The target, a DUF6894 domain-containing protein from Alphaproteobacteria, has this sequence: MGRFYFHLKSAGVVIPDEEGQDLPSLSVAQCEALSSARELLANAIKAGRSELPESFVIADEEGRVLDTIQLATVRPKSLNK

The starting binder is an antibody Fv: VH: QVQLQQPGTDLVKPGASVKLSCKASGYDFTDNLMHWVKQRPGQGLEWIGNIYPANGSTNQNEKFKNKATLTVDKSSSTAYMHLSSLTSEDSAVYYCAILQNSSFYWGQGTTLTVSS VL: DIVMTQSQKFMSTSVGDRVSVTCKASQNVYIALAWYQQKPGQSPKALIYSATDRKSGVPDRFTGSGSGTDFTLTISDVQSEDLTEYFCEQHDSTPVTFGGGTKLEIK

Co-folded model of the target and the binder:
């Protein structure tokens, strides 16, 4: 159990997650970040936006970056229908 | 793209110490934990620890607490691992690695040989 | 420490076959499991992350499945370049731990 922060990085600017979220482990945080990244990609497509953030940054309470999810490498789950 | 450059080999005598290097590029060195891993034939892979370059804080495997010391030089984007009191059991390949996209990207590895 | 067990050190297979490499964690690691390929003299290369997601550039014949404690890497239509070593890794908690490895060999 730990508190994880999901910062959004775009064009050298960090949009901080001020609240964080209590989750059982880094694995759960990674799943949440991946799901959020996929949703951001889908929403950008719907809105016709050409710019996406660079990455989701997963950090701990001490501000240490534990993992980074690059949005350019994220593939949407099936869009069949 | 992430690149982690390590020297290929190092040969040292028992009882000495060595400082292994890992030069990073292609990502923000200061904002990402740098991990170190030991690989010996037949013994598998063992995580040594990590260091956060922005402030130098470390988290180390208790097994290596008195063997390895992790440091960084932010100006050269280089991580270091100092191994002390070398024995034949320290002969191994040592990797630096970073966790990105939920998997490790590995350096080239340094083969350390401790021999009389 | 979380023990990662790959029960088979060696598996015999043939080009064109389907083979499954297994990995068992001593406690729940959720989906914080990655699979790596390592050829002799080379550093590991990530194949699968988050237990089931394929890394960019990895052929479709590699699939990961499982969650929690039981994980499988399946290679369909085995190619000659796939006859090498595979290991799992968990990063749900420290220390990070690795499976002992499974070498695929020609039958």
């Amino acid at each position: 159990m730990g508190r994880f922060y999901f910062h959004l990085k775009s064009a050298g600017v960090v949009i901080p997650d001020e609240e964080g979220q209590d989750l059982p482990s880094l694995s759960v945080a990674q799943c949440e970040a991946l799901s959020s990244a996929r949703e951001l990609l889908a929403n950008a497509i719907k809105a016709g936006r050409s710019e996406l953030p660079e990455s989701f940054v997963i950090a701990d309470e001490e501000g240490r970056v534990l993992d980074t999810i690059q949005l350019a490498t994220v593939r949407p789950k099936s869009l069949n229908k | 793209q992430v690149q982690l450059q390590q020297p290929g080999t190092d040969l040292v005598k028992p009882g000495a110490s060595v400082k292994l290097s890992c030069k990073a590029s292609g990502y923000d060195f200061t904002d990402n934990l740098m991990h170190w891993v030991k690989q010996r034939p037949g013994q598998g892979l063992e995580w040594i620890g990590n260091i956060y370059p922005a402030n130098g804080s470390t988290n180390q495997n208790e097994k290596f607490k008195n063997k390895a010391t992790l440091t960084v030089d932010k100006s050269s984007s280089t991580a270091y691992m100092h191994l002390s009191s070398l024995t034949s059991e320290d002969s191994a390949v040592y990797y630096c690695a970073i966790l990105q996209n939920s998997s490790f990207y590995w350096g080239q590895g340094t083969t350390l040989t401790v021999s009389s | 420490d979380i023990v990662m067990t790959q029960s088979q050190k060696f598996m015999s297979t043939s080009v064109g076959d389907r083979v499954s490499v297994t990995c068992k964690a001593s406690q729940n690691v959720y989906i914080a499991l990655a699979w790596y390929q390592q050829k002799p003299g080379q550093s590991p290369k990530a194949l699968i992350y988050s237990a089931t997601d394929r890394k960019s550039g990895v052929p479709d014949r590699f699939t990961g499945s499982g969650s929690g404690t039981d994980f499988t890497l399946t290679i369909s239509d085995v190619q000659s370049e796939d006859l090498t070593e595979y290991f799992c890794e968990q990063h749900d908690s420290t220390p990070v731990t690795f499976g002992g490895g499974t070498k695929l060999e020609i039958k």

Binder residues carry H: for the heavy chain or L: for the light chain, and target residues have no prefix. Numbering is sequential along each chain and follows no antibody scheme. All structures and binding changes here are computed predictions, not laboratory measurements.

The site has two parts. The heavy chain meets a target loop and strand running from Gly63 to Gln70. H:Tyr52 and H:Leu33 rest against Arg64 and Leu66, while H:Leu99, H:Asn101 and H:Ser102 gather around Asp67. Nearby, H:Asp28 forms a salt bridge with Lys9. The light chain faces a helical stretch, hydrogen bonding to Ser27 and Gln30 and pairing L:Asp53 with Arg38. Each step edits the best design so far, called the parent sequence.

Step 1 puts arginine in place of both H:Asn101 and H:Ser102 in CDR-H3, leaving the predicted hold on the target looser than that of the parent sequence. Both original residues hydrogen bond to Asp67, and the asparagine also bonds to the backbone of Thr68 and Gln70. The variant has no reliable placement. Arginine can pair with aspartate, but two such long side chains may crowd this close fit.

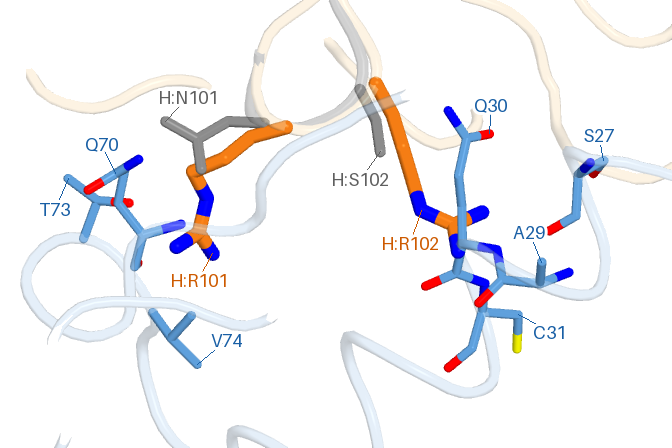
Arginines in place of H:Asn101 and H:Ser102 are laid onto the parent's pose near Gln30, Gln70 and Thr73, with old side chains gray, new ones orange and target residues blue. Throughout, dashed lines are the polar contacts of just the one model drawn; the text goes by what most predictions agree on, which may be fewer bonds.

In step 2, tyrosine in place of H:Asp28 in CDR-H1 and leucine in place of L:Asp53 in CDR-L2 are together predicted to harm binding. The aspartates pair with Lys9 and Arg38, and neither replacement can form a salt bridge. Lost charge pairing is a plausible cause, though the new geometry is uncertain.

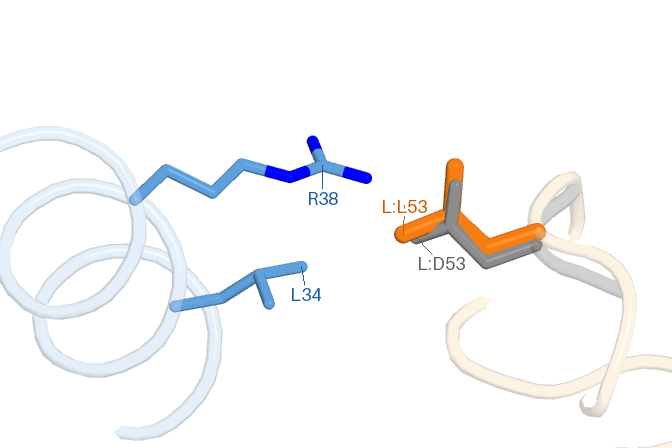
Leucine in place of L:Asp53 is shown with Leu34 and Arg38.

Step 3, lysine in place of H:Tyr52 in CDR-H2, disfavors predicted binding. The tyrosine hydrogen bonds to the Gly63 backbone and lies against Arg64. No dependable complex emerges for the variant, but lysine would remove the ring and bring a positive charge near that arginine.

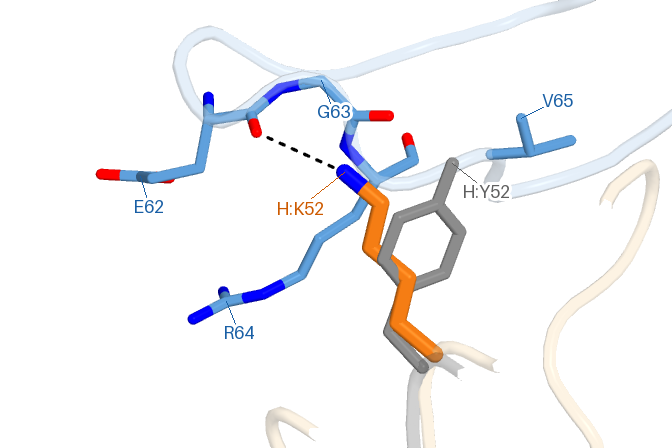
Lysine in place of H:Tyr52 is shown with Glu62 through Val65.

Step 4 combines asparagine in place of H:Tyr52, alanine in place of H:Ser102 and tryptophan in place of L:Ala32 in CDR-L1. If tested, it is expected to come out behind the parent sequence. The original residues hydrogen bond to Gly63, Asp67 and Ser27, respectively, and the new contacts are unresolved. Tryptophan may be too large where alanine nestles against Ser27, but this step isolates no single edit.

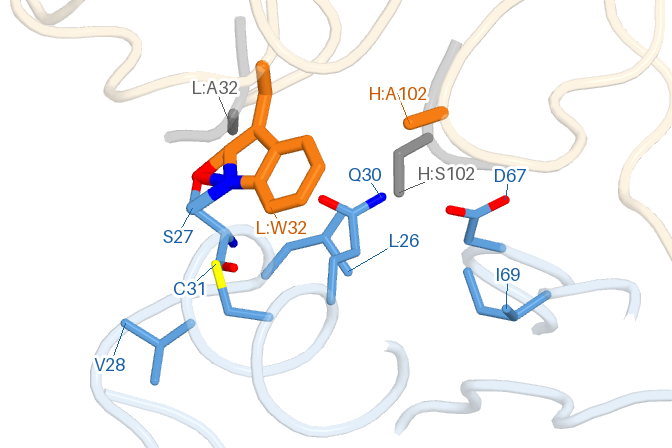
Tryptophan in place of L:Ala32 and alanine in place of H:Ser102 appear with Ser27, Gln30 and Asp67.

Step 5 puts leucine in place of H:Asn32 and arginine in place of H:Leu33 in CDR-H1, with aspartate in place of framework L:Tyr49. The modelled hold is looser. In the parent, H:Leu33 rests on Leu66, H:Asn32 grazes Val65 and Thr68, and L:Tyr49 grazes Leu34. The variant cannot be placed with confidence, but charges facing those target leucines are probably a poor match.

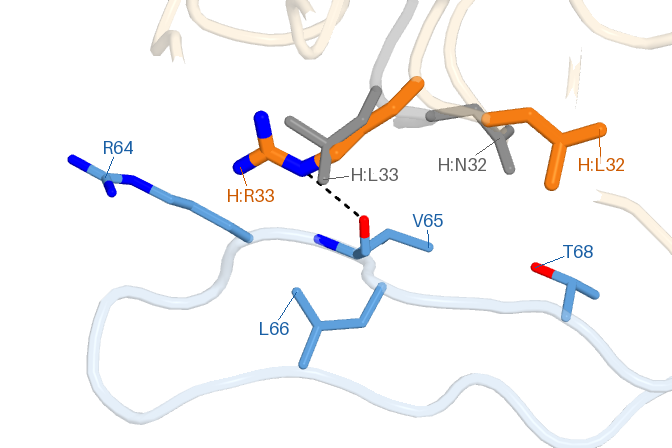
Arginine in place of H:Leu33 and leucine in place of H:Asn32 appear with Val65, Leu66 and Thr68.

In step 6, histidine in place of H:Tyr52 is computed to be harmful to binding. The resulting arrangement is uncertain. Histidine keeps a ring but may be too short to reach Gly63, suggesting that aromatic character alone is not enough in this parent.

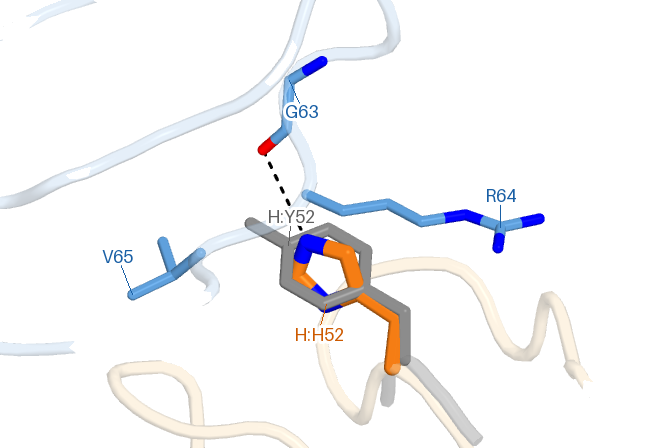
Histidine in place of H:Tyr52 is shown with Gly63, Arg64 and Val65.

Step 7, threonine in place of H:Leu33 with alanine in place of L:Ile31 in CDR-L1, strongly favors predicted binding. Threonine trades packing against Leu66 for a hydrogen bond to the Val65 backbone. Alanine gives up contact with Cys31 but keeps the backbone hydrogen bond to Ser27. Elsewhere, L:Asp92 gains a bond to the Ser27 backbone, and H:Tyr52 loses its bond to Gly63. Smaller side chains may let the binder settle closer, though neither edit can be credited alone. Both are carried forward.

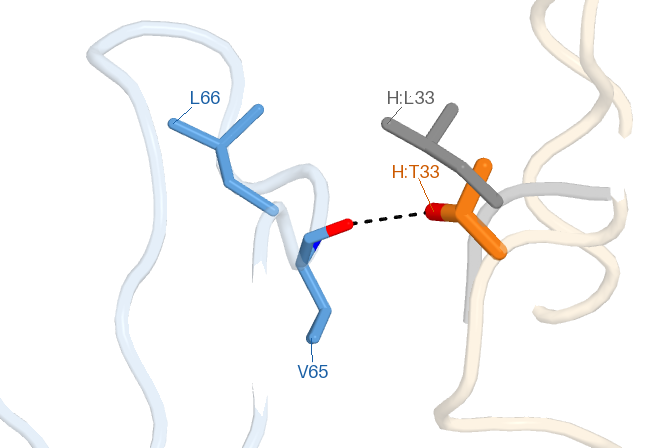
Threonine in place of H:Leu33 is shown with Val65 and Leu66.

Step 8, proline in place of H:Leu99 in CDR-H3, is expected to fall far behind the new parent sequence. Leucine lies against Asp67, whereas the proline variant finds no convincing fit. Proline restricts the backbone and lacks an amide hydrogen, so it may distort the loop.

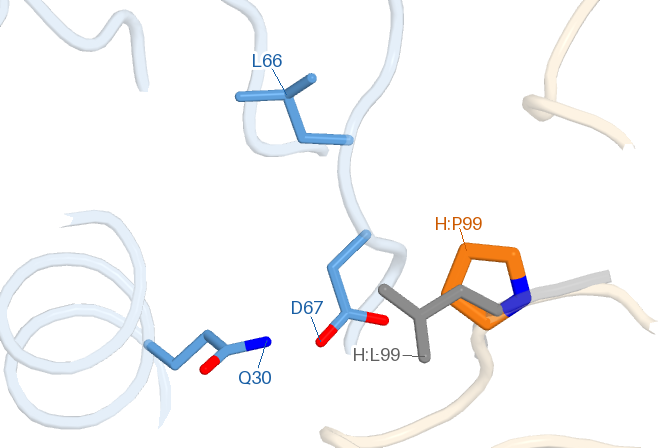
Proline in place of H:Leu99 is shown with Gln30, Leu66 and Asp67.

In step 9, asparagine in place of H:Leu99 leaves the predicted hold far looser. Again the new contacts cannot be trusted. Asparagine is close to leucine in size but polar, which suggests that nonpolar packing matters here even though the partner, Asp67, is charged.

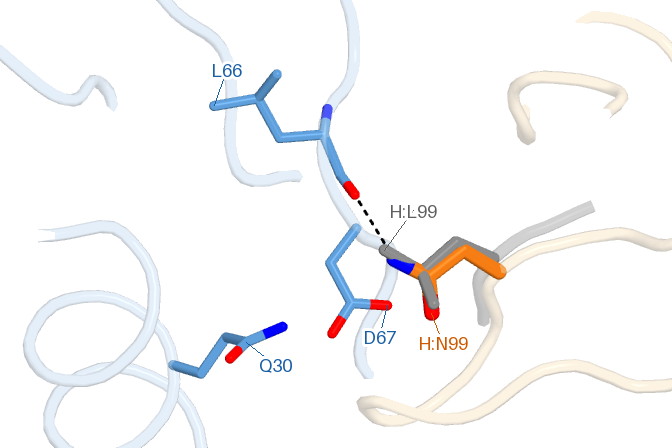
Asparagine in place of H:Leu99 is shown with Gln30, Leu66 and Asp67.

Step 10 puts lysine in place of L:Tyr30 and phenylalanine in place of L:Ala31, both in CDR-L1, and is very harmful to modelled binding. Tyrosine spreads across Pro24, Ser25, Ser27 and Val28, while lysine retains only Ser25. Phenylalanine keeps the backbone bond to Ser27 and reaches Cys31. H:Tyr52 regains its bond to Gly63 and L:Asp92 loses its bond to Ser27, reversing the shifts of step 7. Renewed bulk at L:31, the lost tyrosine surface or both could be responsible.

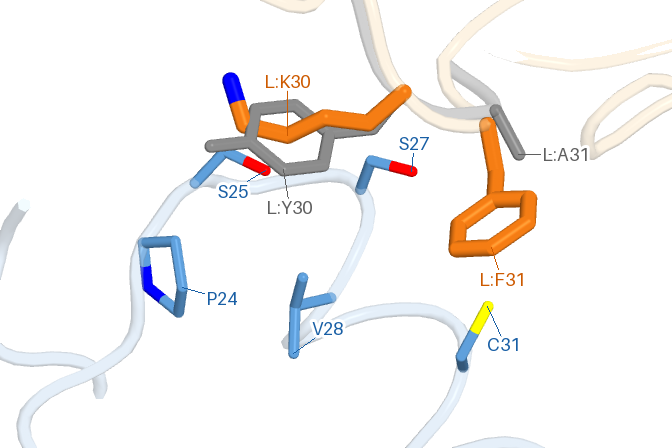
Lysine in place of L:Tyr30 and phenylalanine in place of L:Ala31 appear with Pro24, Ser25, Ser27, Val28 and Cys31.

Step 11 brings alanine in place of H:Ser102, glutamine in place of L:Ser50 in CDR-L2 and glutamate in place of L:Asp92 in CDR-L3. Together they strongly favor predicted binding. Alanine loses the side-chain hydrogen bond to Asp67 but keeps the backbone one. Where L:Ser50 has no lasting contact, glutamine bonds to Gln30 and leans on Leu34. Glutamate exchanges a bond to Ser25 for packing and bonds to the backbone of Leu26 as well as Ser27.

H:Asp31 and H:Gln100 also gain backbone bonds to Thr68 and Asp67, and the packing of H:Asn101 shifts from Gln70 to Ile69. H:Tyr52 leaves Arg64, and L:Tyr30 leaves Ser27. The longer polar side chains plausibly reach the helix better, but the contributions cannot be separated. All three edits join the parent sequence.

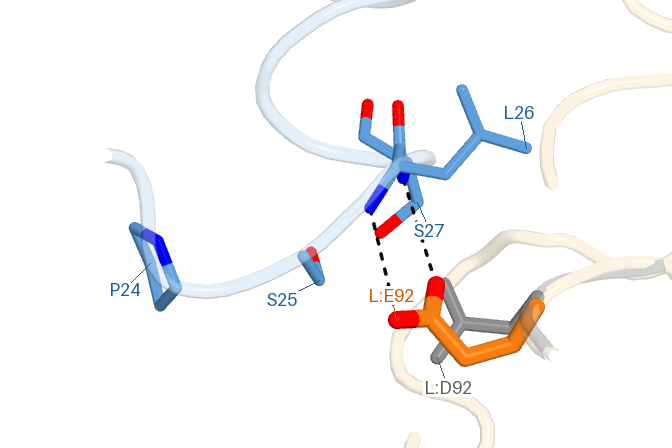
Glutamate in place of L:Asp92 is shown with Pro24 through Ser27.

Step 12 has isoleucine in place of H:Asp28, methionine in place of L:Tyr49 and asparagine in place of L:Gln50. It is predicted to trail the parent sequence by a wide margin. Isoleucine loses the Lys9 salt bridge, methionine stays against Leu34 but loses a hydrogen bond to Arg38, and the shorter asparagine only brushes Gln30, Cys31 and Leu34. New packing between H:Asp31 and Lys9 apparently cannot compensate.

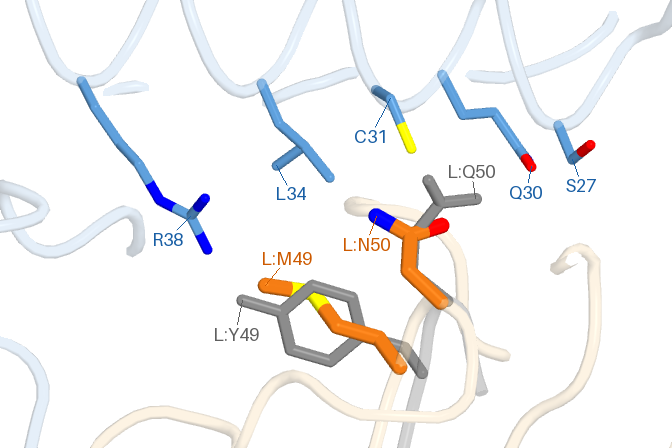
Asparagine in place of L:Gln50 and methionine in place of L:Tyr49 appear with Gln30, Leu34 and Arg38.

In step 13, asparagine in place of H:Tyr52 leaves the computed hold tighter, and the edit is kept. The tyrosine, already parted from Gly63 and Arg64, rests only on Val65. Asparagine makes little contact itself, but H:Asp31 now packs against Val57, and H:Asn32 and H:Gln100 against Thr68. Removing the ring may let these residues settle. The losses in steps 3, 4 and 6 arise in a parent where tyrosine still bonds to Gly63, so its value seems to depend on context.

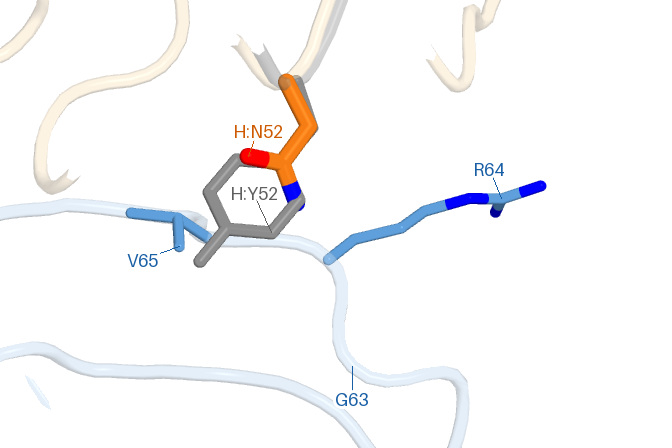
Asparagine in place of H:Tyr52 is shown with Gly63, Arg64 and Val65.

Step 14, serine in place of L:Lys55 in CDR-L2, is of little consequence for predicted binding, and the parent sequence keeps lysine. A backbone hydrogen bond to Arg75 disappears, while H:Ala102 gains packing against Gln30. Either these changes offset each other or neither matters much.

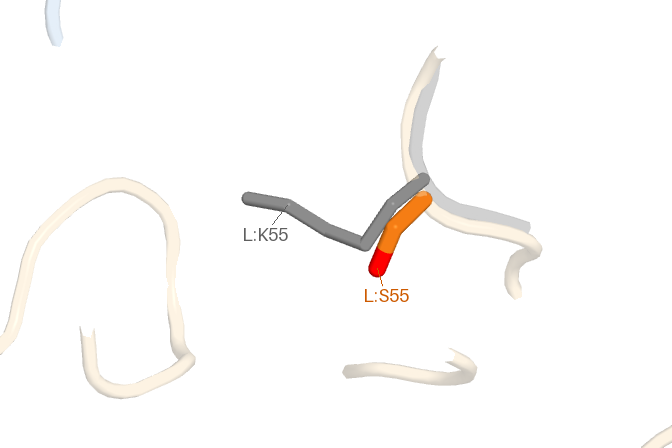
Serine in place of L:Lys55 is shown with no target residue close enough to draw.

Step 15 combines tyrosine in place of H:Asp28 with phenylalanine in place of H:Leu99 and glycine in place of its CDR-H3 neighbor H:Gln100. It strongly disfavors modelled binding. Phenylalanine still meets Asp67, but tyrosine forfeits the Lys9 salt bridge and only skims Glu54. Glycine loses the backbone bond to Asp67 and the packing against Thr68 and Gln70, and may make the loop too flexible. Contacts from H:Asp31 to Val57, L:Gln50 to Gln30 and L:Glu92 to Ser25 also go, suggesting a disturbance across both chains.

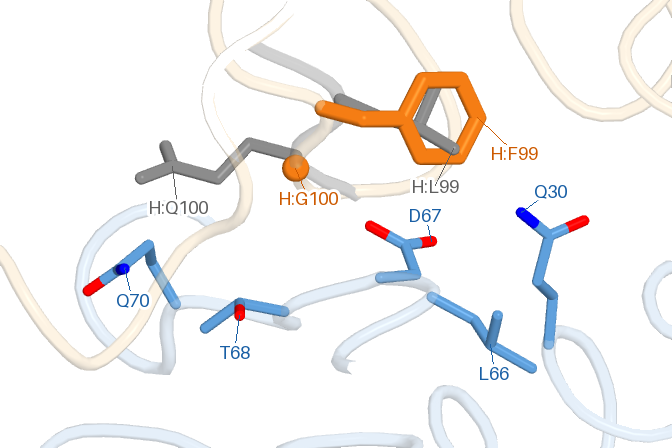
Phenylalanine in place of H:Leu99 and glycine in place of H:Gln100 appear with Asp67, Thr68 and Gln70.

Step 16 puts tyrosine in place of H:Leu99 and threonine in place of H:Asn101. If tested, it is expected to come out far behind the parent sequence. Tyrosine still rests on Asp67, and threonine preserves the contacts with Asp67 through Gln70 and with Thr73, so the direct contacts do not explain the drop. However, H:Asp31 and H:Asn32 lose their packing against Val57 and Thr68, and H:Gln100 loses its bond to Asp67. The larger ring may be displacing its neighbors.

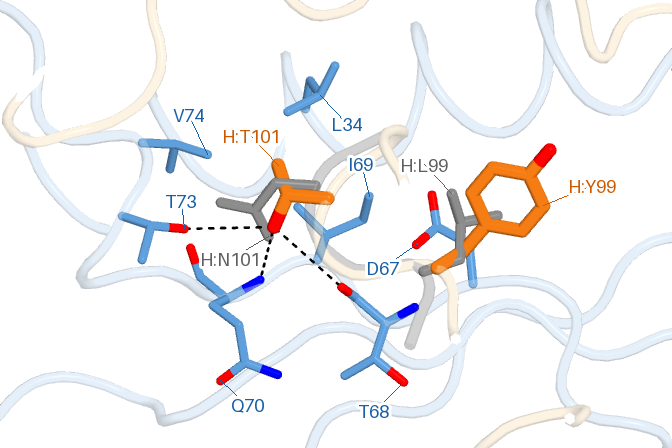
Threonine in place of H:Asn101 and tyrosine in place of H:Leu99 appear with Asp67 through Gln70 and Thr73.

The best design overall comes from step 13 and is predicted to bind far better than the start, with a confidently modelled interface. It carries H:Thr33, H:Asn52, H:Ala102, L:Ala31, L:Gln50 and L:Glu92.

Its sequence is: VH: QVQLQQPGTDLVKPGASVKLSCKASGYDFTDNTMHWVKQRPGQGLEWIGNINPANGSTNQNEKFKNKATLTVDKSSSTAYMHLSSLTSEDSAVYYCAILQNASFYWGQGTTLTVSS VL: DIVMTQSQKFMSTSVGDRVSVTCKASQNVYAALAWYQQKPGQSPKALIYQATDRKSGVPDRFTGSGSGTDFTLTISDVQSEDLTEYFCEQHESTPVTFGGGTKLEIK

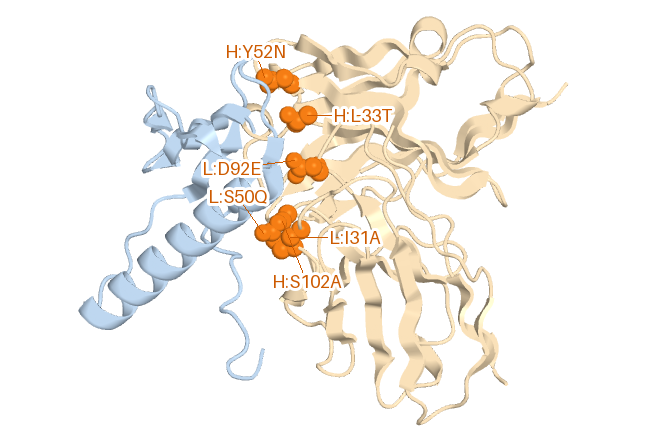
The whole final complex shows the target in pale blue, the binder in pale orange and side chains that differ from the start as orange spheres.

Against this target, the predictions favor a CDR-H3 that hydrogen bonds through its backbone to Asp67 and Thr68, with leucine at H:99, glutamine at H:100, asparagine at H:101 and a small residue at H:102. Beside it, they favor threonine at H:33 to meet the Val65 backbone, aspartates at H:28 and H:31 to pair with Lys9 and, once the other edits are present, a compact asparagine at H:52. Along the helix, they favor small residues at L:31 and L:32 next to Ser27, tyrosines at L:30 and L:49, and longer polar side chains at L:50 and L:92 to reach Gln30 and the backbone of Leu26 and Ser27.

The clearest things to avoid are proline and asparagine at H:99. Other warnings rest on combined edits and are less certain: aromatic rings at H:99, arginines at H:101 and H:102, bulk beside Ser27, charges facing Leu34 or Leu66, and loss of the acidic partner for Lys9 at H:28.